Changes to a nanobody modelled against bacterial ribonuclease P protein

The starting design was a 114-residue nanobody (VHH), modelled against a helix and neighbouring strands of the protein component of bacterial ribonuclease P. Residues are numbered sequentially along each chain, without an antibody numbering scheme.

Target sequence: MKNSITNKDFKKVLFSSKSLHVRDLLFYYDNQQSSSGISFIVSRKCGKAVLRNKFKRRCRSLYQKLYKNHSIKSAIIVKPLEPLDNNYSWNELSRSFELFYSKLSA

Starting nanobody: QVQLVESGGGLVQAGGSLRLSCAASGSTSGIDSRGWYRQAPGKQRELVAAISSSGLIDYADSVKGRFTLSRDNAKNTVYLQMNSLKPEDTAVYYCNVLTRGRYWGQGTQVTVSS

Predicted complex (target, then binder):
């Protein structure tokens, strides 16, 4: 199972018409079962590198966990809509991912 | 929040050229991609050409070498130069901007006669 998507798959996901706004995150996704993986749009405006990298690591962990619990293959791109800070809760991030996969399965 | 103004469509004979433009205004910060999609009668809307904020470009295989996407950041505008047009290029062409949501232009008809 891939932890990241290729440049080809990144373009495919980005240029698709499918997106979901879930809480303070924007998910771009591709329902085609030809790829899997997670990538990010996290600009310097979202926070310092330490905060951006922490966000990415947490998202990758949640993606792998939830990927194993769901049979739906999706390459996704995750974009935070609010600036990141040290108080960004793991529980809030986890709930956002759970809700995303719930909506994707429906 | 984002307003799109399309222009440049019309009727043209096969082998001819058209240039589409799409000017964006409003809240244009945070654009993740922009480009052109098309929909022919009875078919699904398909990507024609798009560019990401980081400069990644993609073209549909059917238009590579004939169509060129370009942008003018000062005018907040993207252009689609369509050369060597074929009857199968006939479609409604939609400008698209992806930011917090996906925004579409009204669509402009391109008709290529044989």
């Amino acid at each position: 199972m891939k932890n990241s998507i290729t440049n080809k798959d990144f373009k495919k996901v980005l240029f698709s018409s499918k997106s979901l706004h879930v809480r303070d995150l924007l998910f771009y996704y591709d329902n085609q079962q030809s790829s899997s993986g997670i990538s990010f749009i996290v600009s310097r405006k979202c926070g310092k590198a330490v905060l951006r990298n922490k966000f990415k690591r947490r998202c990758r962990s949640l993606y792998q966990k939830l990927y194993k619990n769901h049979s739906i293959k999706s390459a996704i791109i995750v974009k935070p809509l609010e600036p990141l800070d040290n108080n960004y809760s793991w529980n809030e991030l986890s709930r956002s991912f759970e809700l995303f996969y719930s909506k994707l399965s429906a | 929040q984002v307003q799109l103004v399309e222009s440049g469509g019309g009727l043209v004979q096969a082998g001819g050229s058209l240039r589409l433009s799409c000017a964006a205004s409003g809240s244009t910060s945070g654009i993740d991609s922009r480009g052109w999609y098309r929909q022919a009668p009875g078919k699904q809307r398909e990507l024609v050409a798009a560019i990401s904020s980081s400069g990644l470009i993609d073209y549909a295989d059917s238009v590579k070498g004939r169509f060129t996407l370009s942008r003018d950041n000062a005018k907040n505008t993207v252009y689609l130069q369509m050369n060597s047009l074929k009857p199968e290029d006939t479609a409604v062409y939609y400008c698209n901007v992806l930011t917090r949501g996906r925004y579409w232009g009204q669509g402009t008809q391109v008709t290529v006669s044989s």

CDR2 and the adjacent framework covered the target helix carrying Phe10, Lys11, Leu14 and Phe15. CDR1 and CDR3 reached both this helix and the strands carrying Tyr28 and Lys79. All structures and binding outcomes described here were computed, and none was measured. Each variant was compared with the template, the best design up to that point.

(1) Evaluation of Arg102Thr suggested much poorer binding. In CDR3, Arg102 had hydrogen-bonded to the backbone of target Leu14 and rested against target Ser17. The variant could not be docked reliably, so this template may have depended on the long side chain's reach.

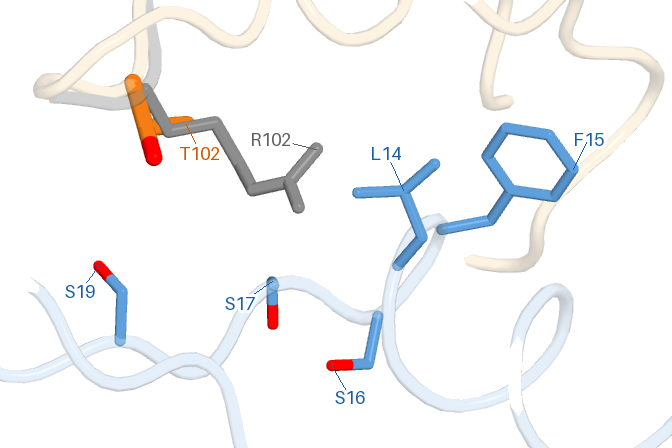
Arg102Thr laid onto the earlier pose near target Leu14, Phe15 and Ser17, with the old side chain gray, the new one orange and target residues blue. These views use one predicted model apiece and draw its polar contacts as dashes; only those that persist from model to model count as bonds in the text.

(2) Ile51Val with Leu98Tyr was predicted to weaken attachment. The binder adopted a different pose, in which Tyr98 of CDR3 met target Leu81 instead of Leu14 and Tyr28. Val51 in CDR2 lost a marginal contact with target Phe15. The tyrosine may have been too bulky for the leucine's site.

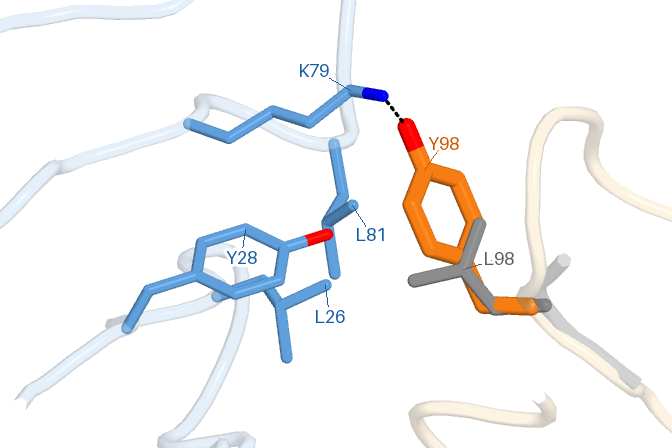
Leu98Tyr near target Tyr28, Lys79 and Leu81, with the old binder laid onto the new pose.

(3) Leu56Ile probably made little difference to binding, and the template was kept. Both isomers lay against target Phe10 and Lys11, suggesting that this CDR2 site accepted either hydrophobic shape.

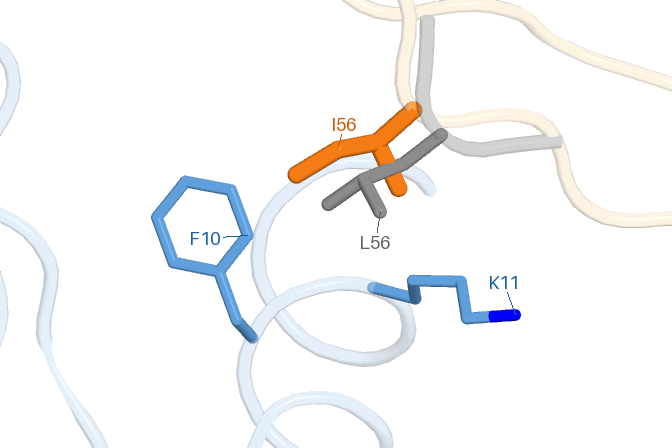
Leu56Ile beside target Phe10 and Lys11.

(4) The variant combining Leu56Val and Leu98Tyr was predicted to bind far worse than the template. No dependable pose emerged. Valine could have fallen short of target Phe10 and Lys11 while tyrosine crowded Leu14 and Tyr28, but their effects were not separable.

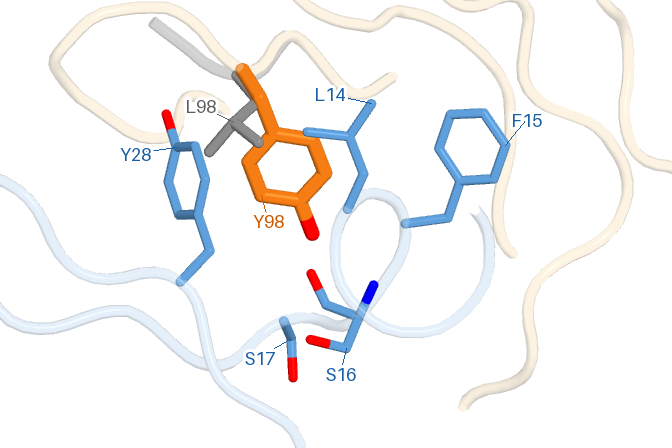
Leu98Tyr laid onto the earlier pose near target Leu14, Ser17 and Tyr28.

(5) Ser33Ala with Asp58Ser likely favored complex formation, and this variant became the template. Ala33 in CDR1 stayed against target Leu14 and Phe15, while Ser58 in CDR2 kept Phe15 but released Lys11. Binder Arg102 gained packing and a backbone hydrogen bond with Phe15. Removing a hydroxyl and a charge plausibly suited this nonpolar patch, though neither change was tested alone.

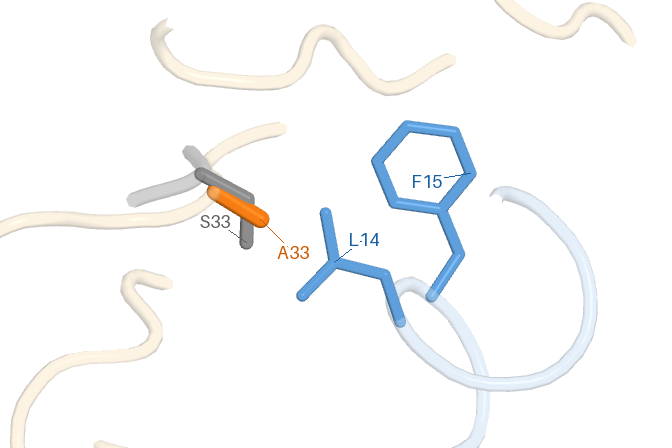
Ser33Ala beside target Leu14 and Phe15.

(6) With Asp32Arg, Ala50Leu and Ser58Asn, predicted affinity fell sharply, and the binder's placement became uncertain. Asp32 in CDR1 had formed a salt bridge with target Lys79 and a hydrogen bond with Tyr28. Arginine would bring like charges together there, while the other two changes added bulk beside target Phe15.

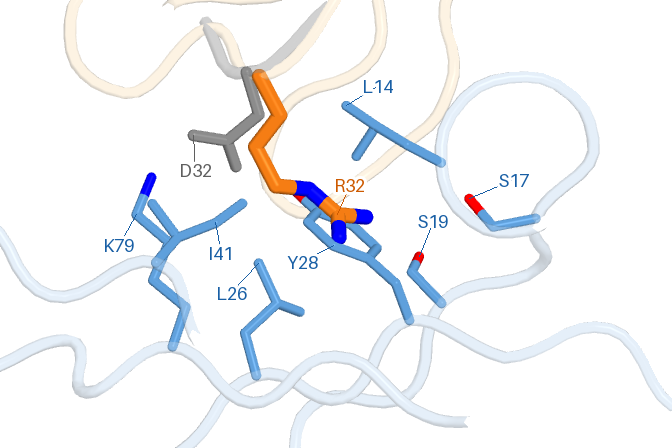
Asp32Arg laid onto the earlier pose near target Tyr28, Ile41 and Lys79.

(7) Modelling Ser58Thr with Arg100Pro indicated much poorer binding. Thr58 still touched target Phe15, although binder Arg102 no longer packed there. In CDR3, Pro100 met target Leu26, giving up contact with Leu81 and a backbone hydrogen bond to Ser19. Proline lacks an amide hydrogen and restricts the backbone, which may have disturbed the loop.

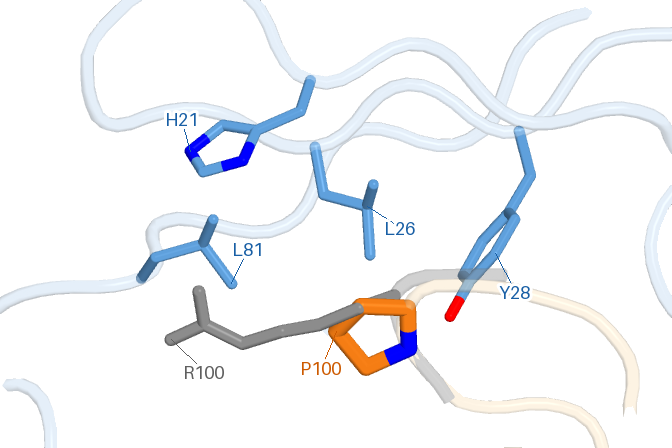
Arg100Pro near target His21, Leu26 and Leu81.

(8) Ala33Val, Ser52Met and Leu56His together made the binder less adherent in the model. Val33 kept its contacts, Met52 in CDR2 moved from target Phe15 to Leu14, and His56 hydrogen-bonded to Lys11 but left Phe10. Binder Leu47 and Arg102 gained contacts, whereas Ile57 lost its backbone bond to target Lys11. The gains apparently did not offset the altered fit along the helix.

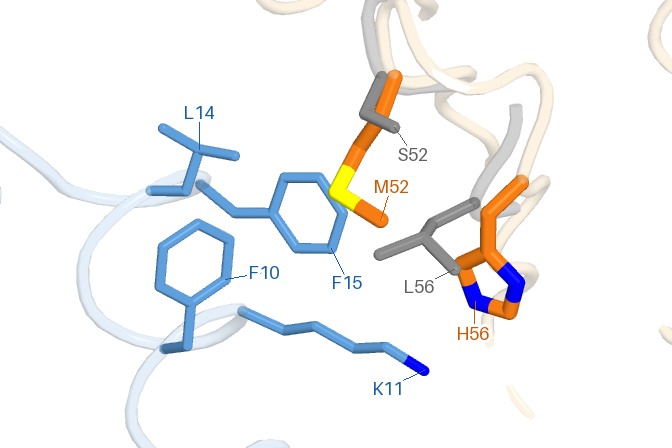
Leu56His and Ser52Met near target Phe10, Lys11, Leu14 and Phe15, with the old binder laid onto the new pose.

(9) Gly30Ile, Ser52Glu and Ser58Gln amounted to a probable severe impairment, with no trustworthy pose. The backbone of Gly30 in CDR1 had bonded to target Lys79, and both serines had bordered target Phe15. Larger polar groups may have been hard to accommodate beside that ring, though isoleucine could also have contributed.

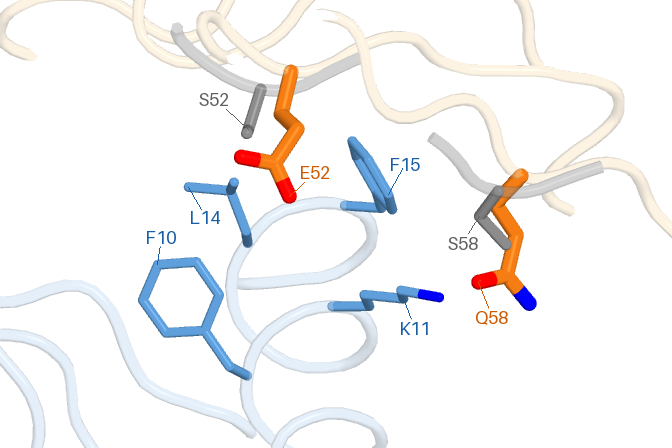
Ser52Glu and Ser58Gln near target Lys11, Leu14 and Phe15.

(10) Arg102Thr, now on the template containing Ala33 and Ser58, was predicted to bind better and was carried forward. Threonine gave up the bonds to the target's Leu14 and Phe15 backbone, but packed against Ser17 and hydrogen-bonded to its backbone and to Ser19. Binder Tyr37 and Asn96 also gained hydrogen bonds to Ser17, and Leu98 settled against it. The shorter side chain seemingly let this loop approach. The contrast with variant 1 showed that the outcome depended on the changes at 33 and 58, for reasons the contacts left unclear.

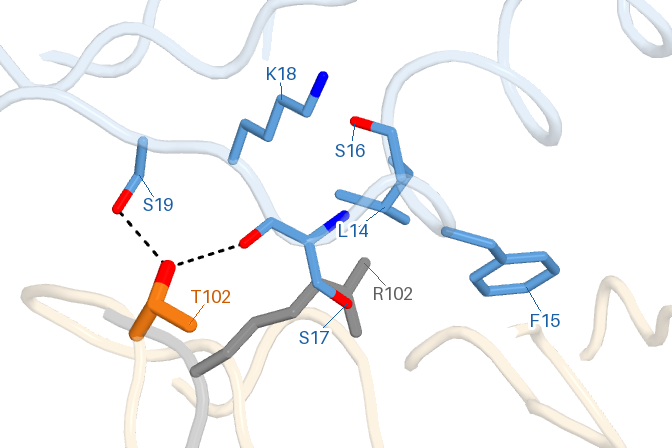
Arg102Thr beside target Leu14, Phe15, Ser17 and Ser19.

(11) Arg100Tyr with Thr102Arg likely disfavored complex formation strongly. Tyr100 still touched target Leu81, but lacked arginine's bond to that residue's backbone and its salt bridge with Glu82. Arg102 returned to target Leu14 and Phe15, and the contacts gained around Ser17 disappeared. Either loss could have mattered.

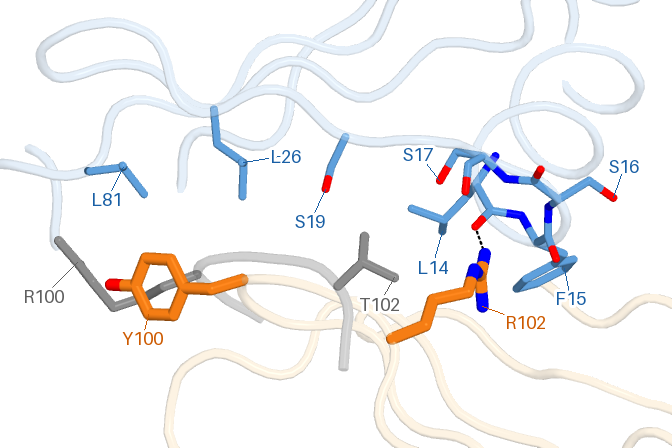
Thr102Arg and Arg100Tyr near target Phe15, Ser17, Ser19 and Leu81.

(12) Arg100Glu alone left predicted affinity far below the template's. Glutamate only grazed target His21, Leu26 and Leu81. Losing the hydrogen bond to Leu81 and the salt bridge to the like-charged Glu82 was presumably costly in this loop sequence.

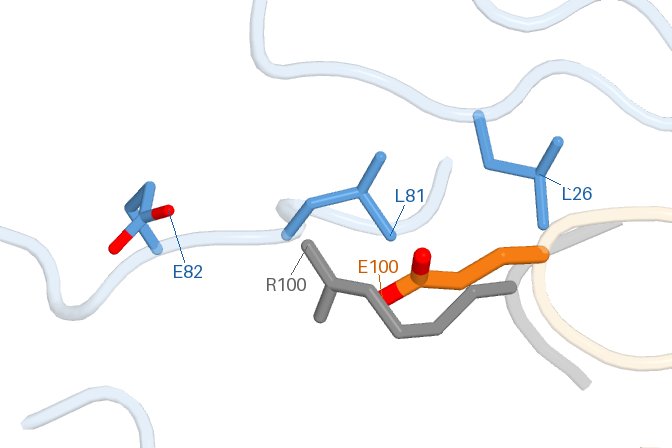
Arg100Glu near target Leu26, Leu81 and Glu82.

(13) Calculations on Ala33Ile pointed to much poorer binding. Isoleucine touched target Phe10 instead of Leu14 and Phe15, and the pose shifted. Binder Gly30 lost its bond to target Lys79, and Tyr37 lost those to Phe15 and Ser17. The site appeared too tight for a large branched side chain.

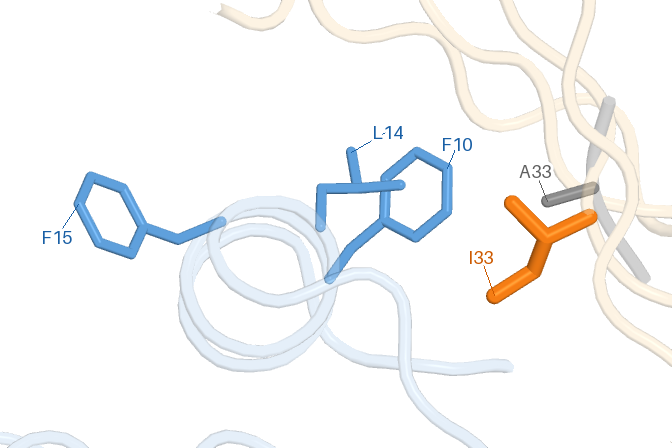
Ala33Ile near target Phe10, Leu14 and Phe15.

(14) Gly30Ser left the modelled attachment about as strong and was not adopted. Serine merely brushed target Lys79, to which the glycine backbone had bonded, suggesting that this bond contributed little.

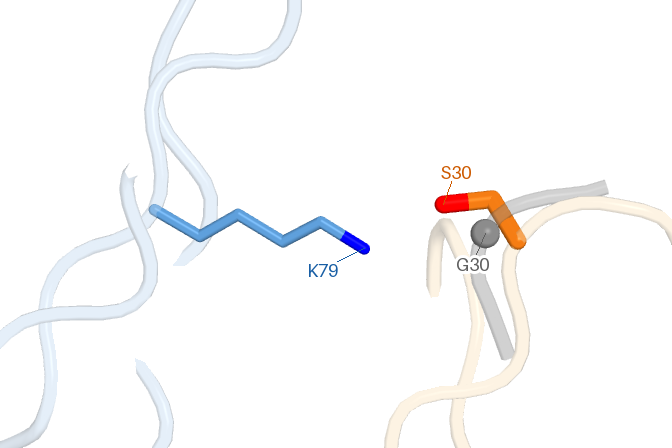
Gly30Ser beside target Lys79.

(15) Thr99Arg, Arg100Glu and Gly101Arg together gave a probable improvement, and this CDR3 became part of the template. Arg99 preserved the backbone bond to target Tyr28, while Glu100 and Arg101 made only glancing contacts. The links to target Leu81 and Glu82 were lost, as were Thr102's packing on Ser17 and its bond to Ser19. The contacts therefore did not explain the gain. The flanking arginines may have compensated for the charge reversal that fared poorly in variant 12.

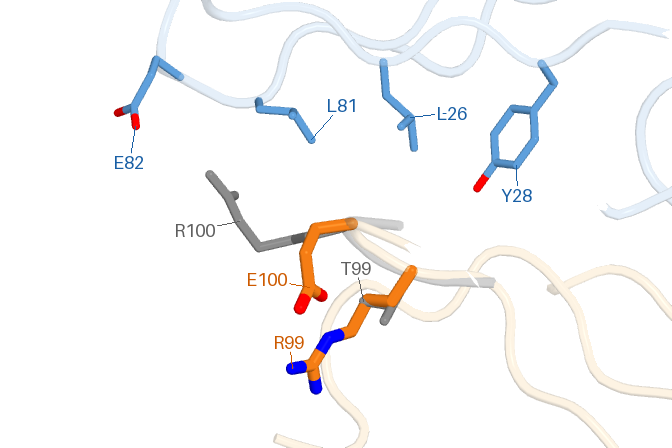
Arg100Glu and Thr99Arg near target Leu26, Tyr28, Leu81 and Glu82.

(16) The Asp32His, Ala50Leu and Leu98Met variant was predicted to bind far worse, and its pose could not be established. It removed the charge facing target Lys79, added bulk beside Phe15 and replaced the leucine against Leu14, Ser17 and Tyr28. As in variant 6, positions 32 and 50 changed together, so neither could be singled out.

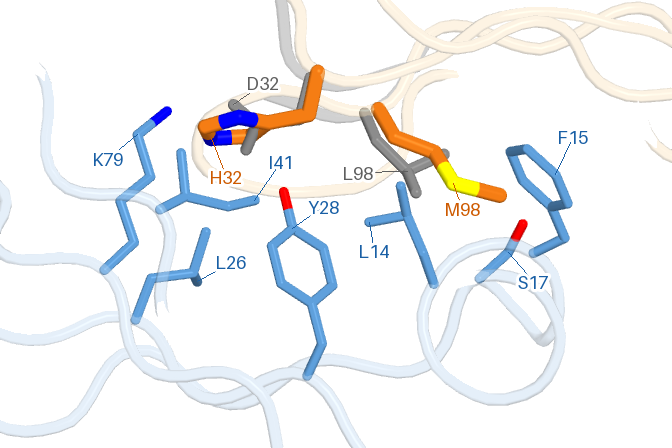
Asp32His and Leu98Met laid onto the earlier pose near target Leu14, Tyr28 and Lys79.

(17) Ile57Thr likely left complex formation unaffected, and the template stood. This CDR2 residue bonded to target Lys11 through its backbone, which threonine supplied equally well.

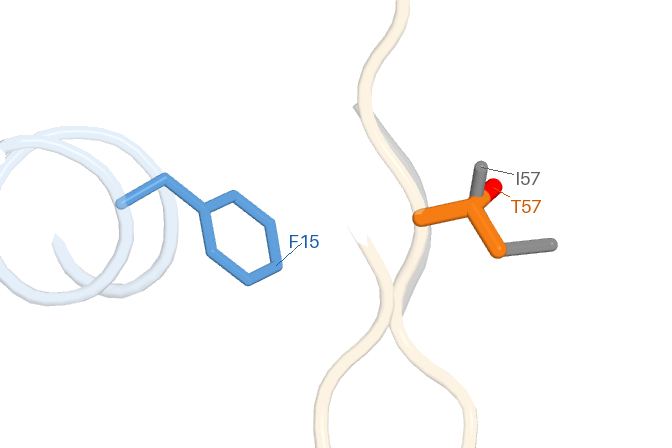
Ile57Thr near target Phe15.

(18) With Leu98Phe, predicted affinity dropped steeply. Phenylalanine kept target Ser17 and Tyr28 but lost Leu14. Binder Asn96 and Thr102 lost their bonds to Ser17, and Leu47 left target Phe15. As with tyrosine earlier, an aromatic ring seemed to fit this site poorly.

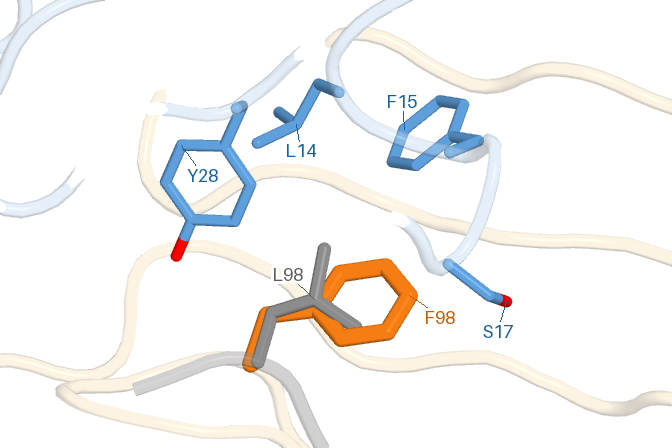
Leu98Phe near target Leu14, Ser17 and Tyr28.

The best design overall was variant 15, carrying Ser33Ala, Asp58Ser, Thr99Arg, Arg100Glu, Gly101Arg and Arg102Thr. It had a confidently modelled interface and was predicted to bind far better than the starting design.

Final nanobody: QVQLVESGGGLVQAGGSLRLSCAASGSTSGIDARGWYRQAPGKQRELVAAISSSGLISYADSVKGRFTLSRDNAKNTVYLQMNSLKPEDTAVYYCNVLRERTYWGQGTQVTVSS

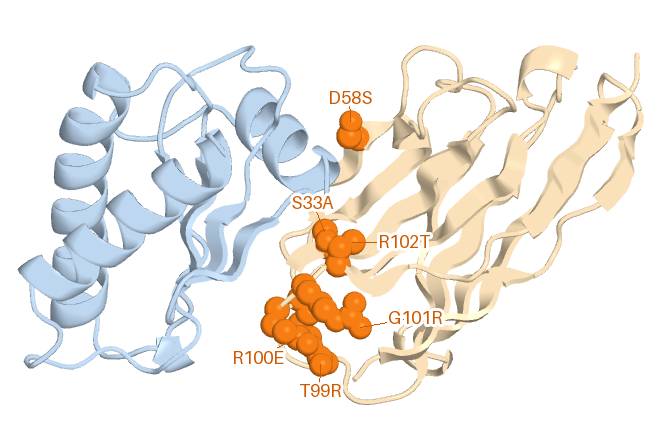
The whole final complex, with the target pale blue, the binder pale orange and side chains differing from the start as orange spheres.

Overall, the predictions favored a close fit around target Leu14 and Phe15, using small binder residues at 33, 50, 52 and 58, supported by framework Tyr37 and Leu47. They favored leucine or isoleucine at 56 against target Phe10 and Lys11, leucine at 98 against Leu14 and Tyr28, and aspartate at 32 facing Tyr28 and Lys79. Once Ala33 and Ser58 were present, they preferred threonine at 102, with Tyr37 and Asn96 also bonding to target Ser17. Positions 57 and 99 contributed backbone hydrogen bonds and tolerated the replacements tried.

The predictions argued against bulk at 33, aromatic rings at 98, and an acid at 100 without its flanking arginines. Replacing Asp32 or enlarging the other small residues around target Phe15 also appeared unfavorable, although that evidence came only from combined changes.